The surface of the target that this binder covers is a patch of helices and their connecting loops, where greasy side chains lie beside charged and polar ones. The target is Protein VAC14 homolog from Mesangiospermae, the large group of flowering plants, and the sequence used may be only one domain of it. The binder is a nanobody. Every structure and every outcome described here was computed, and none was measured.

Target sequence: MADALSVIPAAVLRNLSDKLYEKRKNAALEVEGIVKQLAAAGDHDKITAVIKLLTTEFTYSPQSNHRKGGLIGLAAATVGLTTEAAQHLEVSFCI

Starting nanobody sequence: QVQLVESGGGLVQPGRSLRLSCAASGYTVSGYSNAWYRQAPGKQRELVASIYPRGTTAYADSVKGRFTISRDNGKNTVYLQMNSLKPEDTAVYYCNVDDDDYWGQGTQVTVSS

Co-folded model of the target and the binder:
Amino acid sequence: MADALSVIPAAVLRNLSDKLYEKRKNAALEVEGIVKQLAAAGDHDKITAVIKLLTTEFTYSPQSNHRKGGLIGLAAATVGLTTEAAQHLEVSFCI
Amino acid sequence: QVQLVESGGGLVQPGRSLRLSCAASGYTVSGYSNAWYRQAPGKQRELVASIYPRGTTAYADSVKGRFTISRDNGKNTVYLQMNSLKPEDTAVYYCNVDDDDYWGQGTQVTVSS
């Protein structure tokens, strides 16, 4: 739980639940980049901690903007993970 | 009607501590994310600390290890414990609830010799 807070800045988490879509979107893009870096580094424990934070405090929040932020944040995390995997597949098929 | 009233600011010497309080009415603090922001003269307002409904806390890098956000659900109050205060912490401190426009009037913290 506390490990996710070592990689996601507090301001990014605050913006992820903002009432303005533009701020939630920009925060989710930051999450995508962070997860991509963690995936490239093989830091599975921190990726798991990020997903757990997004699910518990955002996606399952009683507040609507937190739920919206959690869903877009989890989608962004998935893109960060699959972008790293897709790069491996593309390199394998180029030859 | 949501109201947030900050208190506990003052003039203190470097290295000392203060505890800020944000008395909330019109909502239940445990159901929302609550935050402390600060604004120094000539600077933009910045996030200091936040607390989420399930108790997760997050801090700006400049205050990690020195400041602690907490809440007392029985008093419907959010706190900021500020230890090891530095002159750079001098600002008006505001509490805020969730992503709404609800802000307190602020409480001045001045850290000076």

Residues are numbered sequentially along each chain as shown, so the nanobody numbers do not follow an antibody scheme. The helices of the target supplied L5, A10, A11, L13, R14, S17, L53, T56, E57, F58, Y60 and H66 to the site, and its loops supplied M1, D18, K19, S61, P62 and Q63. In the starting model, the binder's CDR2 lay along the target's E57, with Y52, R54, G55 and T56 all in contact there. Its S33, Y37 and N96 hydrogen-bonded to the target's R14, Y32 rested against Q63, and D101 formed a salt bridge with K19. This design was the first parent, and each later step began from the best design so far.

The first step was the mutation T56G in CDR2. The binder's T56 packed against the target's L5, L53 and E57, and hydrogen-bonded to E57 through both its backbone and its side chain. The binder bearing T56G was predicted to engage the target far less tightly than the parent did, and the parent was kept. The model gave no reliable placement for the variant, so its new contacts cannot be read. Glycine has no side chain to fill the space or form the side-chain hydrogen bond, which probably contributed.

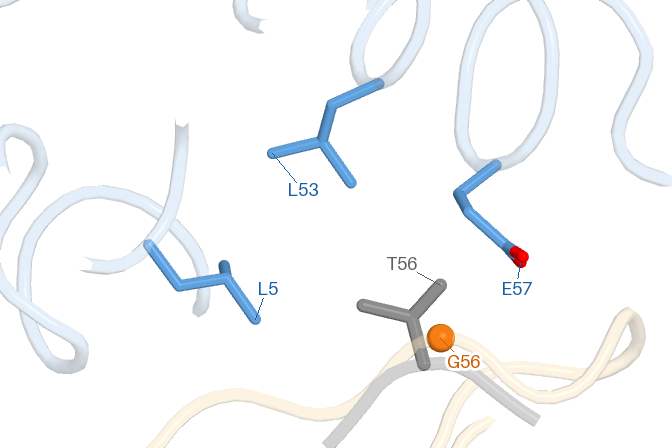
Close-up of T56G, with the old side chain in gray, the new one in orange and the target's L5, L53 and E57 in blue. Throughout, dashed lines are the polar contacts of just the one model drawn; a bond that most other predictions lack is treated as absent in the text.

The next step was D99T in CDR3. The binder's D99 made only slight contact with the target's D18, a residue of the same charge. Following D99T, the binder was predicted to bind the target more tightly, and the variant became the parent. T99 packed against the target's R14 and D18, and its side chain hydrogen-bonded to the backbone of S17. Removing a negative charge from beside D18 likely helped.

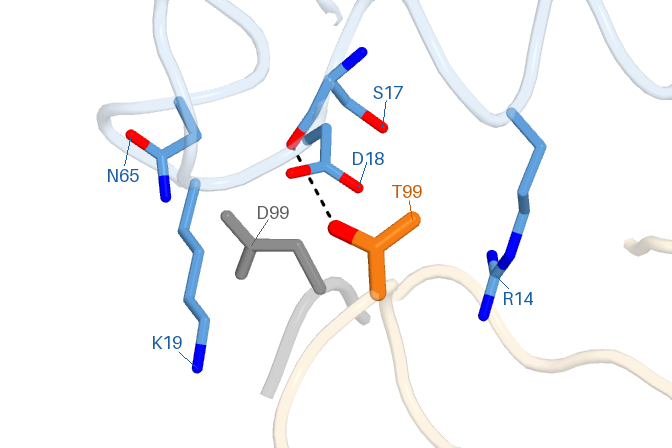
Close-up of D99T, with the target's R14, S17, D18, K19 and N65.

Two CDR2 mutations were then made together, S50Q and G55Y. The binder's S50 only grazed the target's R14, while G55 hydrogen-bonded to E57 through its backbone. With S50Q and G55Y, predicted binding came out weaker than for the parent, which was retained. Q50 packed against R14, and the binder's D98 gained a salt bridge to the same residue, but Y55 kept only slight contact with E57 and its backbone hydrogen bond was gone. That loss may have outweighed the gains, though the pair cannot be separated.

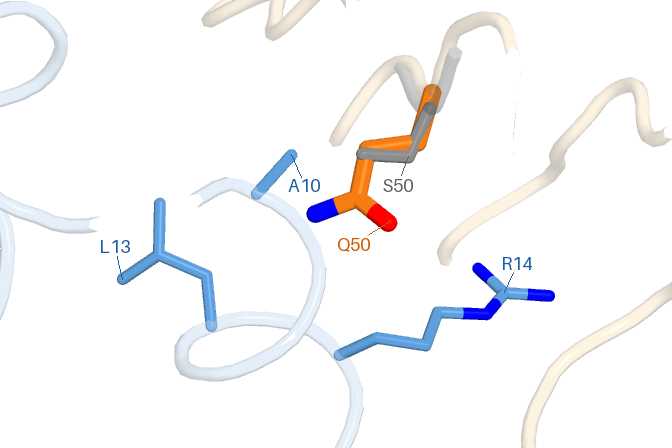
Close-up of S50Q, with the target's A10, L13 and R14.

Three mutations followed in one step: Y32N in CDR1, with N96E and D101Q in CDR3. In the parent, Y32 packed against the target's Q63, N96 hydrogen-bonded to R14, and D101 held a salt bridge with K19. Y32N, N96E and D101Q together left the hold of the binder on the target, by prediction, tighter than the parent's, and the triple variant was carried forward. N32 both packed against and hydrogen-bonded to Q63, E96 formed a salt bridge with R14, and Q101 made only light contact with K19 and N65. The new pairing of opposite charges at R14 is a plausible source of the gain, but no variant isolated it.

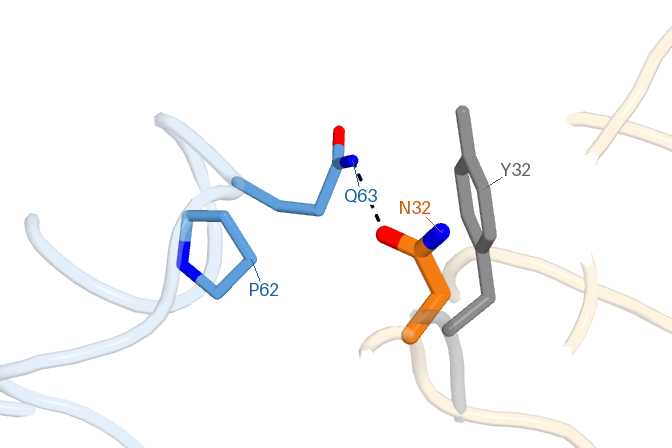
Close-up of Y32N, with the target's P62 and Q63.

Y59E and T99N came next. The binder's Y59 barely reached the target's A10, whereas T99 hydrogen-bonded to R14 and S17 and packed against both and D18. The Y59E and T99N variant, set against the parent, was predicted to be a weaker binder of the target, and it was dropped. E59 still only skimmed A10. N99 kept hydrogen bonds to S17 and to the backbone of R14 but no longer packed against R14 or D18, and the binder's S33 lost its contacts with H66. The reduced packing at position 99 may have contributed.

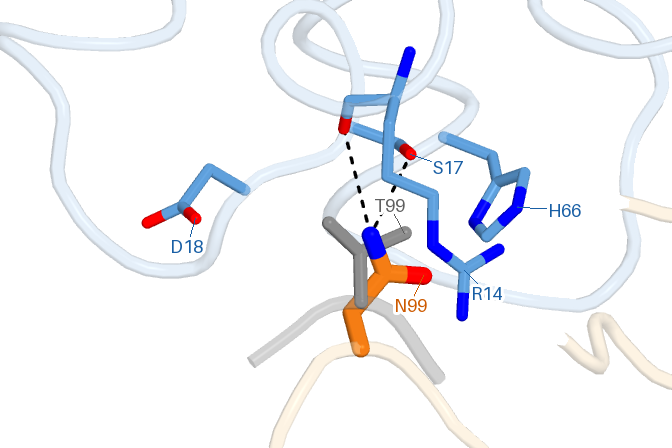
Close-up of T99N, with the target's R14, S17, D18 and H66.

The following step combined G31L, S50D and G55Y. The binder's G31 lay loosely near the target's P62, S50 lightly touched R14, and the backbone of G55 hydrogen-bonded to E57. For G31L, S50D and G55Y, the predicted binding call was much weakened relative to the parent, which stayed in place. No trustworthy pose emerged, so the contacts do not explain the result or show which of the three mutations mattered.

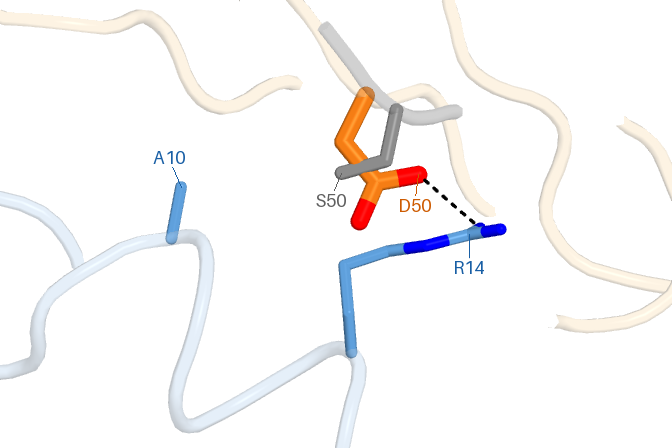
Close-up of S50D, with the target's A10 and R14.

Y27F and S33Y, both in CDR1, were tried next. The binder's Y27 was only marginally in contact with the target's Q63, while S33 hydrogen-bonded to R14 and H66 and packed against H66. The binder bearing Y27F and S33Y was predicted to engage the target far less tightly than the parent did, and it was set aside. F27 had no lasting contact. Y33 packed against R14 and H66 but made no hydrogen bond to either, and the binder's N32 lost its contacts with Q63. A bulky ring in place of a small polar side chain probably disturbed this area.

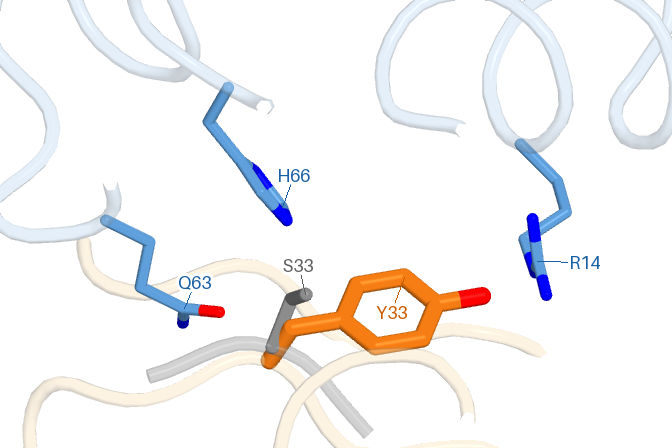
Close-up of S33Y, with the target's R14, Q63 and H66.

Then came Y27L, T99S and D100P. Y27 and T99 had the contacts already described. The binder's D100 packed against the target's D18 and K19, formed a salt bridge with K23 and a backbone hydrogen bond to K19, and sat close to the like charge of D18. Following Y27L, T99S and D100P, the binder was predicted to bind the target less tightly, so the parent was unchanged. L27 and P100 held no steady contact, and S99 packed against Q63 instead of its former partners. Proline carries no charge to pair with the target's lysines, a likely part of the loss.

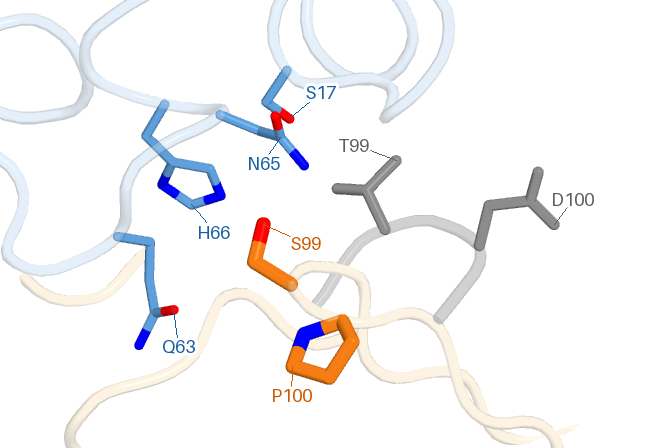
Close-up of T99S and D100P, with the old binder laid onto the new pose and the target's S17, Q63, N65 and H66.

Y52F was made alone in CDR2. The binder's Y52 packed against the target's L13, E57 and F58, and its side chain hydrogen-bonded to the backbone of R14. With Y52F, predicted binding came out far weaker than for the parent, which was kept. F52 packed against the same three residues but lacked the hydrogen bond, and the binder's S33 lost its own hydrogen bonds to R14 and H66. The two side chains differ only by a hydroxyl, so that polar group appears to matter here.

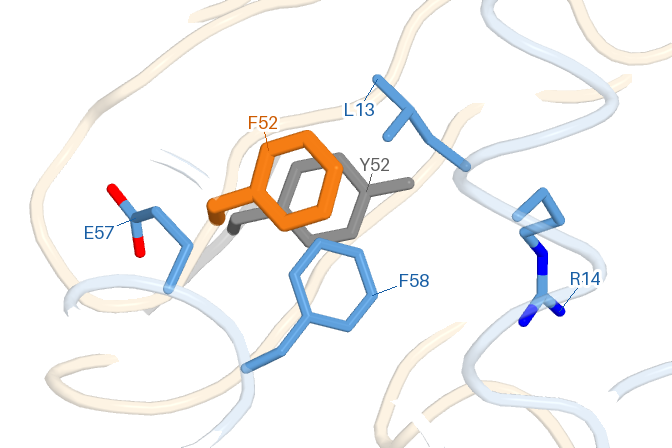
Close-up of Y52F, with the target's L13, R14, E57 and F58.

R54D was also made alone. The binder's R54 packed against the target's E57 and hydrogen-bonded to it through its backbone. R54D left the hold of the binder on the target, by prediction, far looser than the parent's, and the mutation was not kept. No dependable pose was found. Aspartate would have placed a negative charge near E57, itself negative, and repulsion is the likely reason.

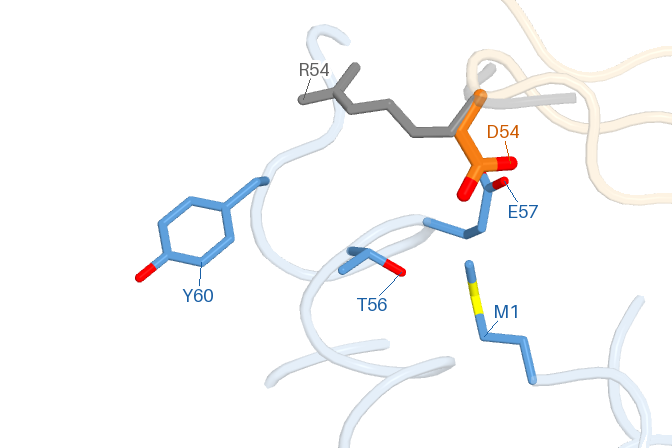
Close-up of R54D laid onto the earlier design's pose, with the target's M1, T56, E57 and Y60.

S50G and Y52S were introduced together. The binder's S50 scarcely touched the target's R14, while Y52 had the packing and hydrogen bond described above. The S50G and Y52S variant, set against the parent, was predicted to be a far weaker binder of the target, and it was discarded. The model again offered no pose to rely on. Serine is too small to replace the packing of a tyrosine ring, which probably accounts for some of the loss.

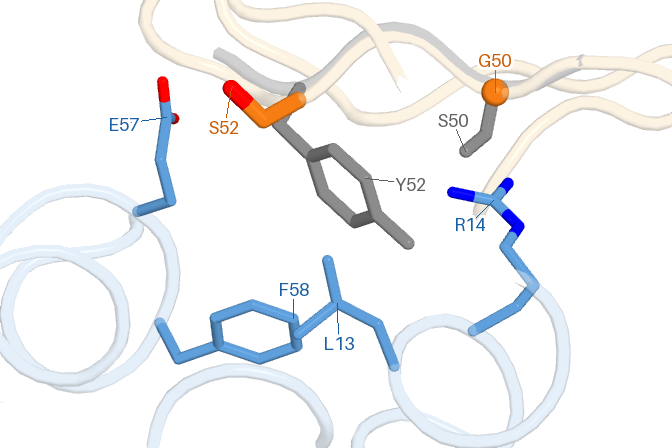
Close-up of Y52S and S50G laid onto the earlier design's pose, with the target's L13, R14, E57 and F58.

The next pair was S33G and D98E. The binder's S33 hydrogen-bonded to the target's R14 and H66, and D98 packed against Q63. For S33G and D98E, the predicted binding call was weakened relative to the parent, which remained. G33 and E98 both made only faint contact with the residues around them. Glycine has no side chain with which to restore the lost hydrogen bonds, a probable factor, although the share due to D98E is unknown.

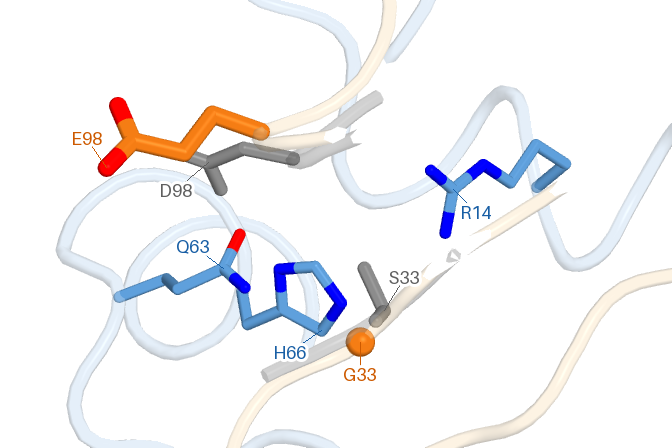
Close-up of D98E and S33G, with the target's R14, Q63 and H66.

T99D was then tested by itself. The binder's T99 hydrogen-bonded to the target's R14 and S17 and packed against both and D18. The binder bearing T99D was predicted to engage the target less tightly than the parent did, and T99 was retained. D99 packed against Q63 instead, and the binder's D98 lost its own packing there. The missing hydrogen bonds to R14 and S17 are the likeliest cause.

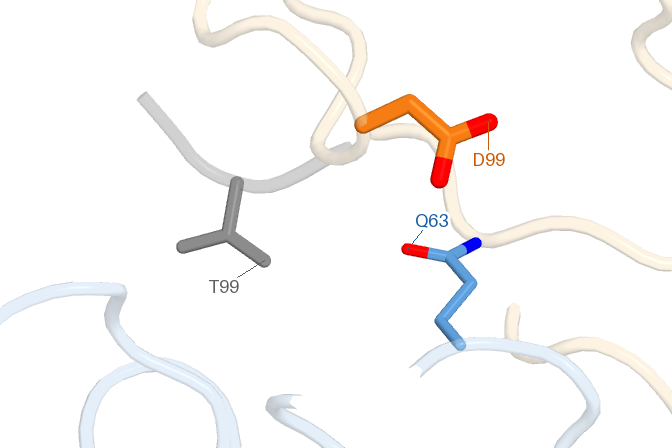
Close-up of T99D, with the old binder laid onto the new pose and the target's Q63.

T99D was repeated alongside R54Y. T99 had the contacts just given, and the binder's R54 packed against the target's E57 with a backbone hydrogen bond to it. Following R54Y and T99D, the binder was predicted to bind the target less tightly, and neither mutation was kept. Y54 held on to E57, packed against T56 and hydrogen-bonded to the backbone of Y60, while D99 made only glancing contacts. Since T99D alone had already weakened predicted binding, the separate effect of R54Y remains unknown.

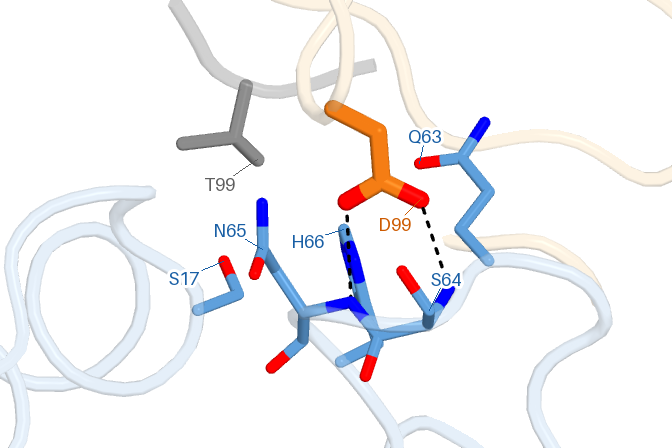
Close-up of T99D from the R54Y and T99D variant, with the old binder laid onto the new pose and the target's S17, Q63, S64, N65 and H66.

N32S in CDR1 was paired with P53F in CDR2. The binder's N32 packed against and hydrogen-bonded to the target's Q63, and P53 lay at the margin near E57 and S61. With N32S and P53F, predicted binding came out stronger than for the parent, and this variant replaced it. S32 had no lasting contact, but F53 packed against E57, Y60, S61 and P62 and gained a backbone hydrogen bond to E57. The wide new packing of an aromatic ring probably outweighed the loss at position 32.

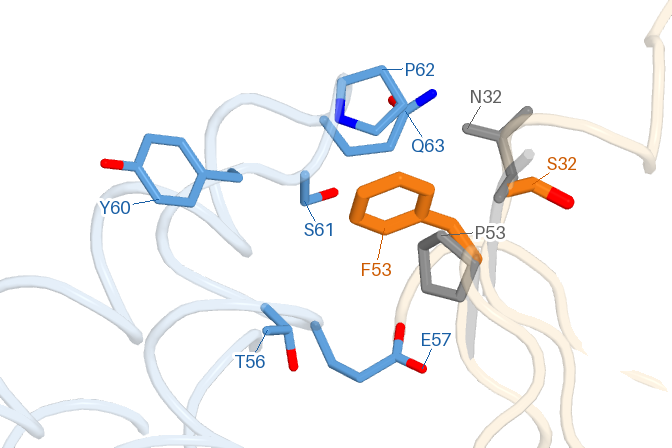
Close-up of P53F and N32S, with the target's T56, E57, Y60, S61, P62 and Q63.

S33Y returned, now with A58L. The binder's S33 hydrogen-bonded to the target's R14 and H66, and A58 packed against A10. S33Y and A58L left the hold of the binder on the target, by prediction, far looser than the parent's, and the parent stood. L58 packed against L5 as well as A10, but Y33 only packed against H66, and the binder's A35 and L47 lost their packing on R14. The missing hydrogen bonds of S33 probably mattered, although A58L may also have done harm.

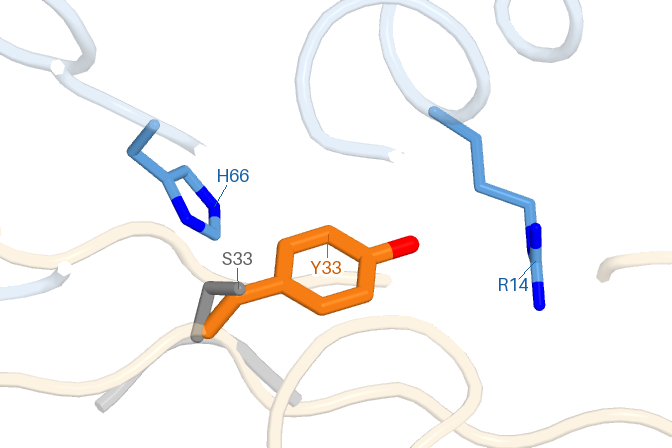
Close-up of S33Y, with the target's R14 and H66.

T57K in CDR2 was combined with D98N in CDR3. The binder's T57 only brushed the target's L5, and D98 packed against Q63. The T57K and D98N variant, set against the parent, was predicted to be a stronger binder of the target, and it became the new parent. K57 touched L5 as lightly as before, while N98 kept its packing on Q63 and added a hydrogen bond to it. Two amide side chains pair well, so D98N is the likelier contributor, though it was not tested alone.

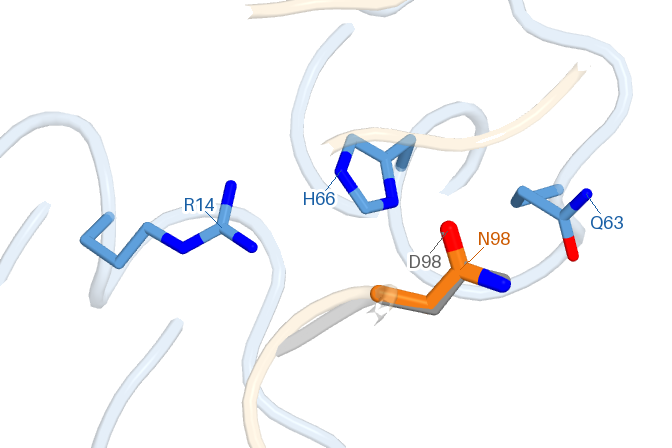
Close-up of D98N, with the target's R14, Q63 and H66.

Y52F was tried again, this time with T56F. The binder's Y52 packed against the target's L13, E57, F58 and H66 and hydrogen-bonded to the backbone of R14. T56 packed against L5, L53 and E57, with backbone and side-chain hydrogen bonds to E57. For Y52F and T56F, the predicted binding call was weakened relative to the parent, which was kept. F52 retained its packing and F56 added A4 to its own, but both side-chain hydrogen bonds vanished. Phenylalanine cannot form them, a likely reason for the drop.

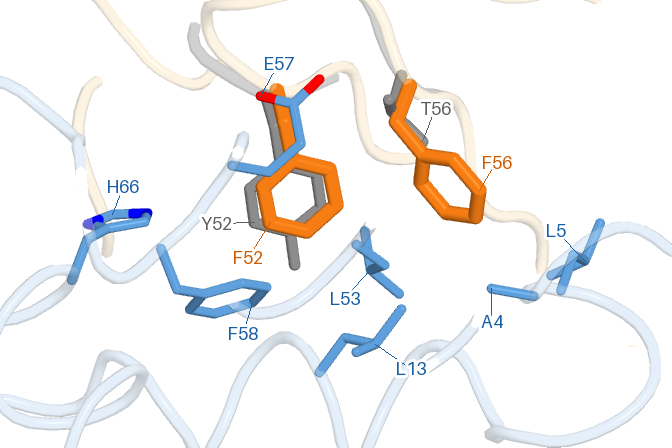
Close-up of T56F and Y52F, with the target's A4, L5, L13, L53, E57, F58 and H66.

G55E was made alone. The binder's G55 hydrogen-bonded to the target's E57 through its backbone. The binder bearing G55E was predicted to engage the target about as tightly as the parent did, and the parent was left unchanged. E55 kept the backbone hydrogen bond, while the binder's F53 lost its packing on Y60 and R54 its packing on T56. The surviving backbone bond may explain why so little changed.

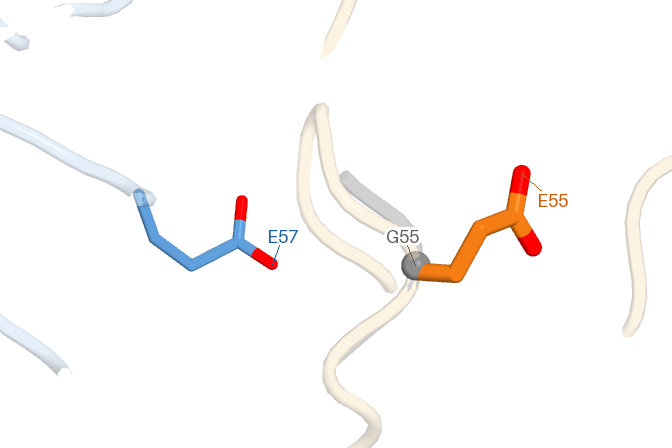
Close-up of G55E, with the target's E57.

The best design overall was therefore the one that gained T57K and D98N. Relative to the starting nanobody it carried Y32S, P53F, T57K, N96E, D98N, D99T and D101Q, and it was predicted to bind far more tightly.

Final nanobody sequence: QVQLVESGGGLVQPGRSLRLSCAASGYTVSGSSNAWYRQAPGKQRELVASIYFRGTKAYADSVKGRFTISRDNGKNTVYLQMNSLKPEDTAVYYCEVNTDQYWGQGTQVTVSS

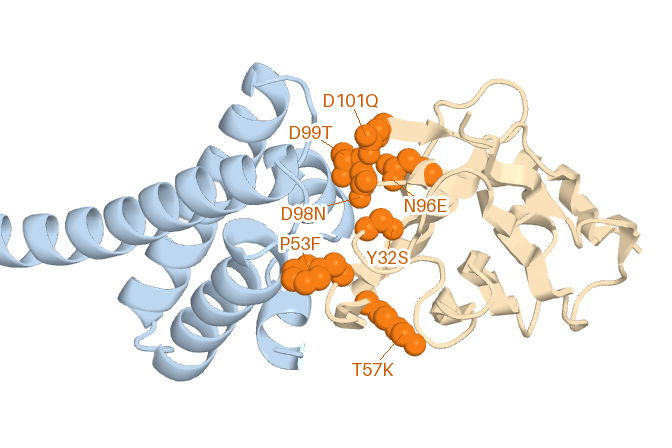
The whole final complex, with the target in pale blue, the binder in pale orange and the side chains that differ from the start as orange spheres.

Taken together, the predictions favored a binder that met the target's E57 and the greasy residues around it with CDR2, and R14, S17 and Q63 with CDR1 and CDR3. Position 52 called for tyrosine, whose ring packed on L13 and F58 and whose hydroxyl reached the backbone of R14; losing the hydroxyl alone was costly. Position 56 favored threonine over glycine, while phenylalanine there was tested only beside Y52F. Position 54 did not tolerate aspartate next to E57, and tyrosine there remains unresolved. An aromatic side chain at position 53 looked useful over Y60 and P62, but it arrived together with N32S.

At position 99, threonine was favored over aspartate in direct comparisons; asparagine and serine appeared only in weaker combinations. Position 33 seemed to need a small polar side chain facing R14 and H66, since tyrosine and glycine both came with losses, always in company. Glutamate at 96, opposite R14, and asparagine at 98, opposite Q63, belonged to improved designs but were never isolated. An acid at position 100 could pair with the target's lysines, and its replacement by proline came in a weaker combination. Position 32 appeared to tolerate a small side chain.

The predictions advised against an acid at 54 or 99, against giving up the hydroxyl at 52, and against stripping the side chain from 56. Glutamate at 55 was neutral, so a negative charge near E57 was not harmful at every position. Changes at 50, tyrosine at 55 and leucine at 58 appeared only in weaker combinations, which is reason for caution but not proof against them.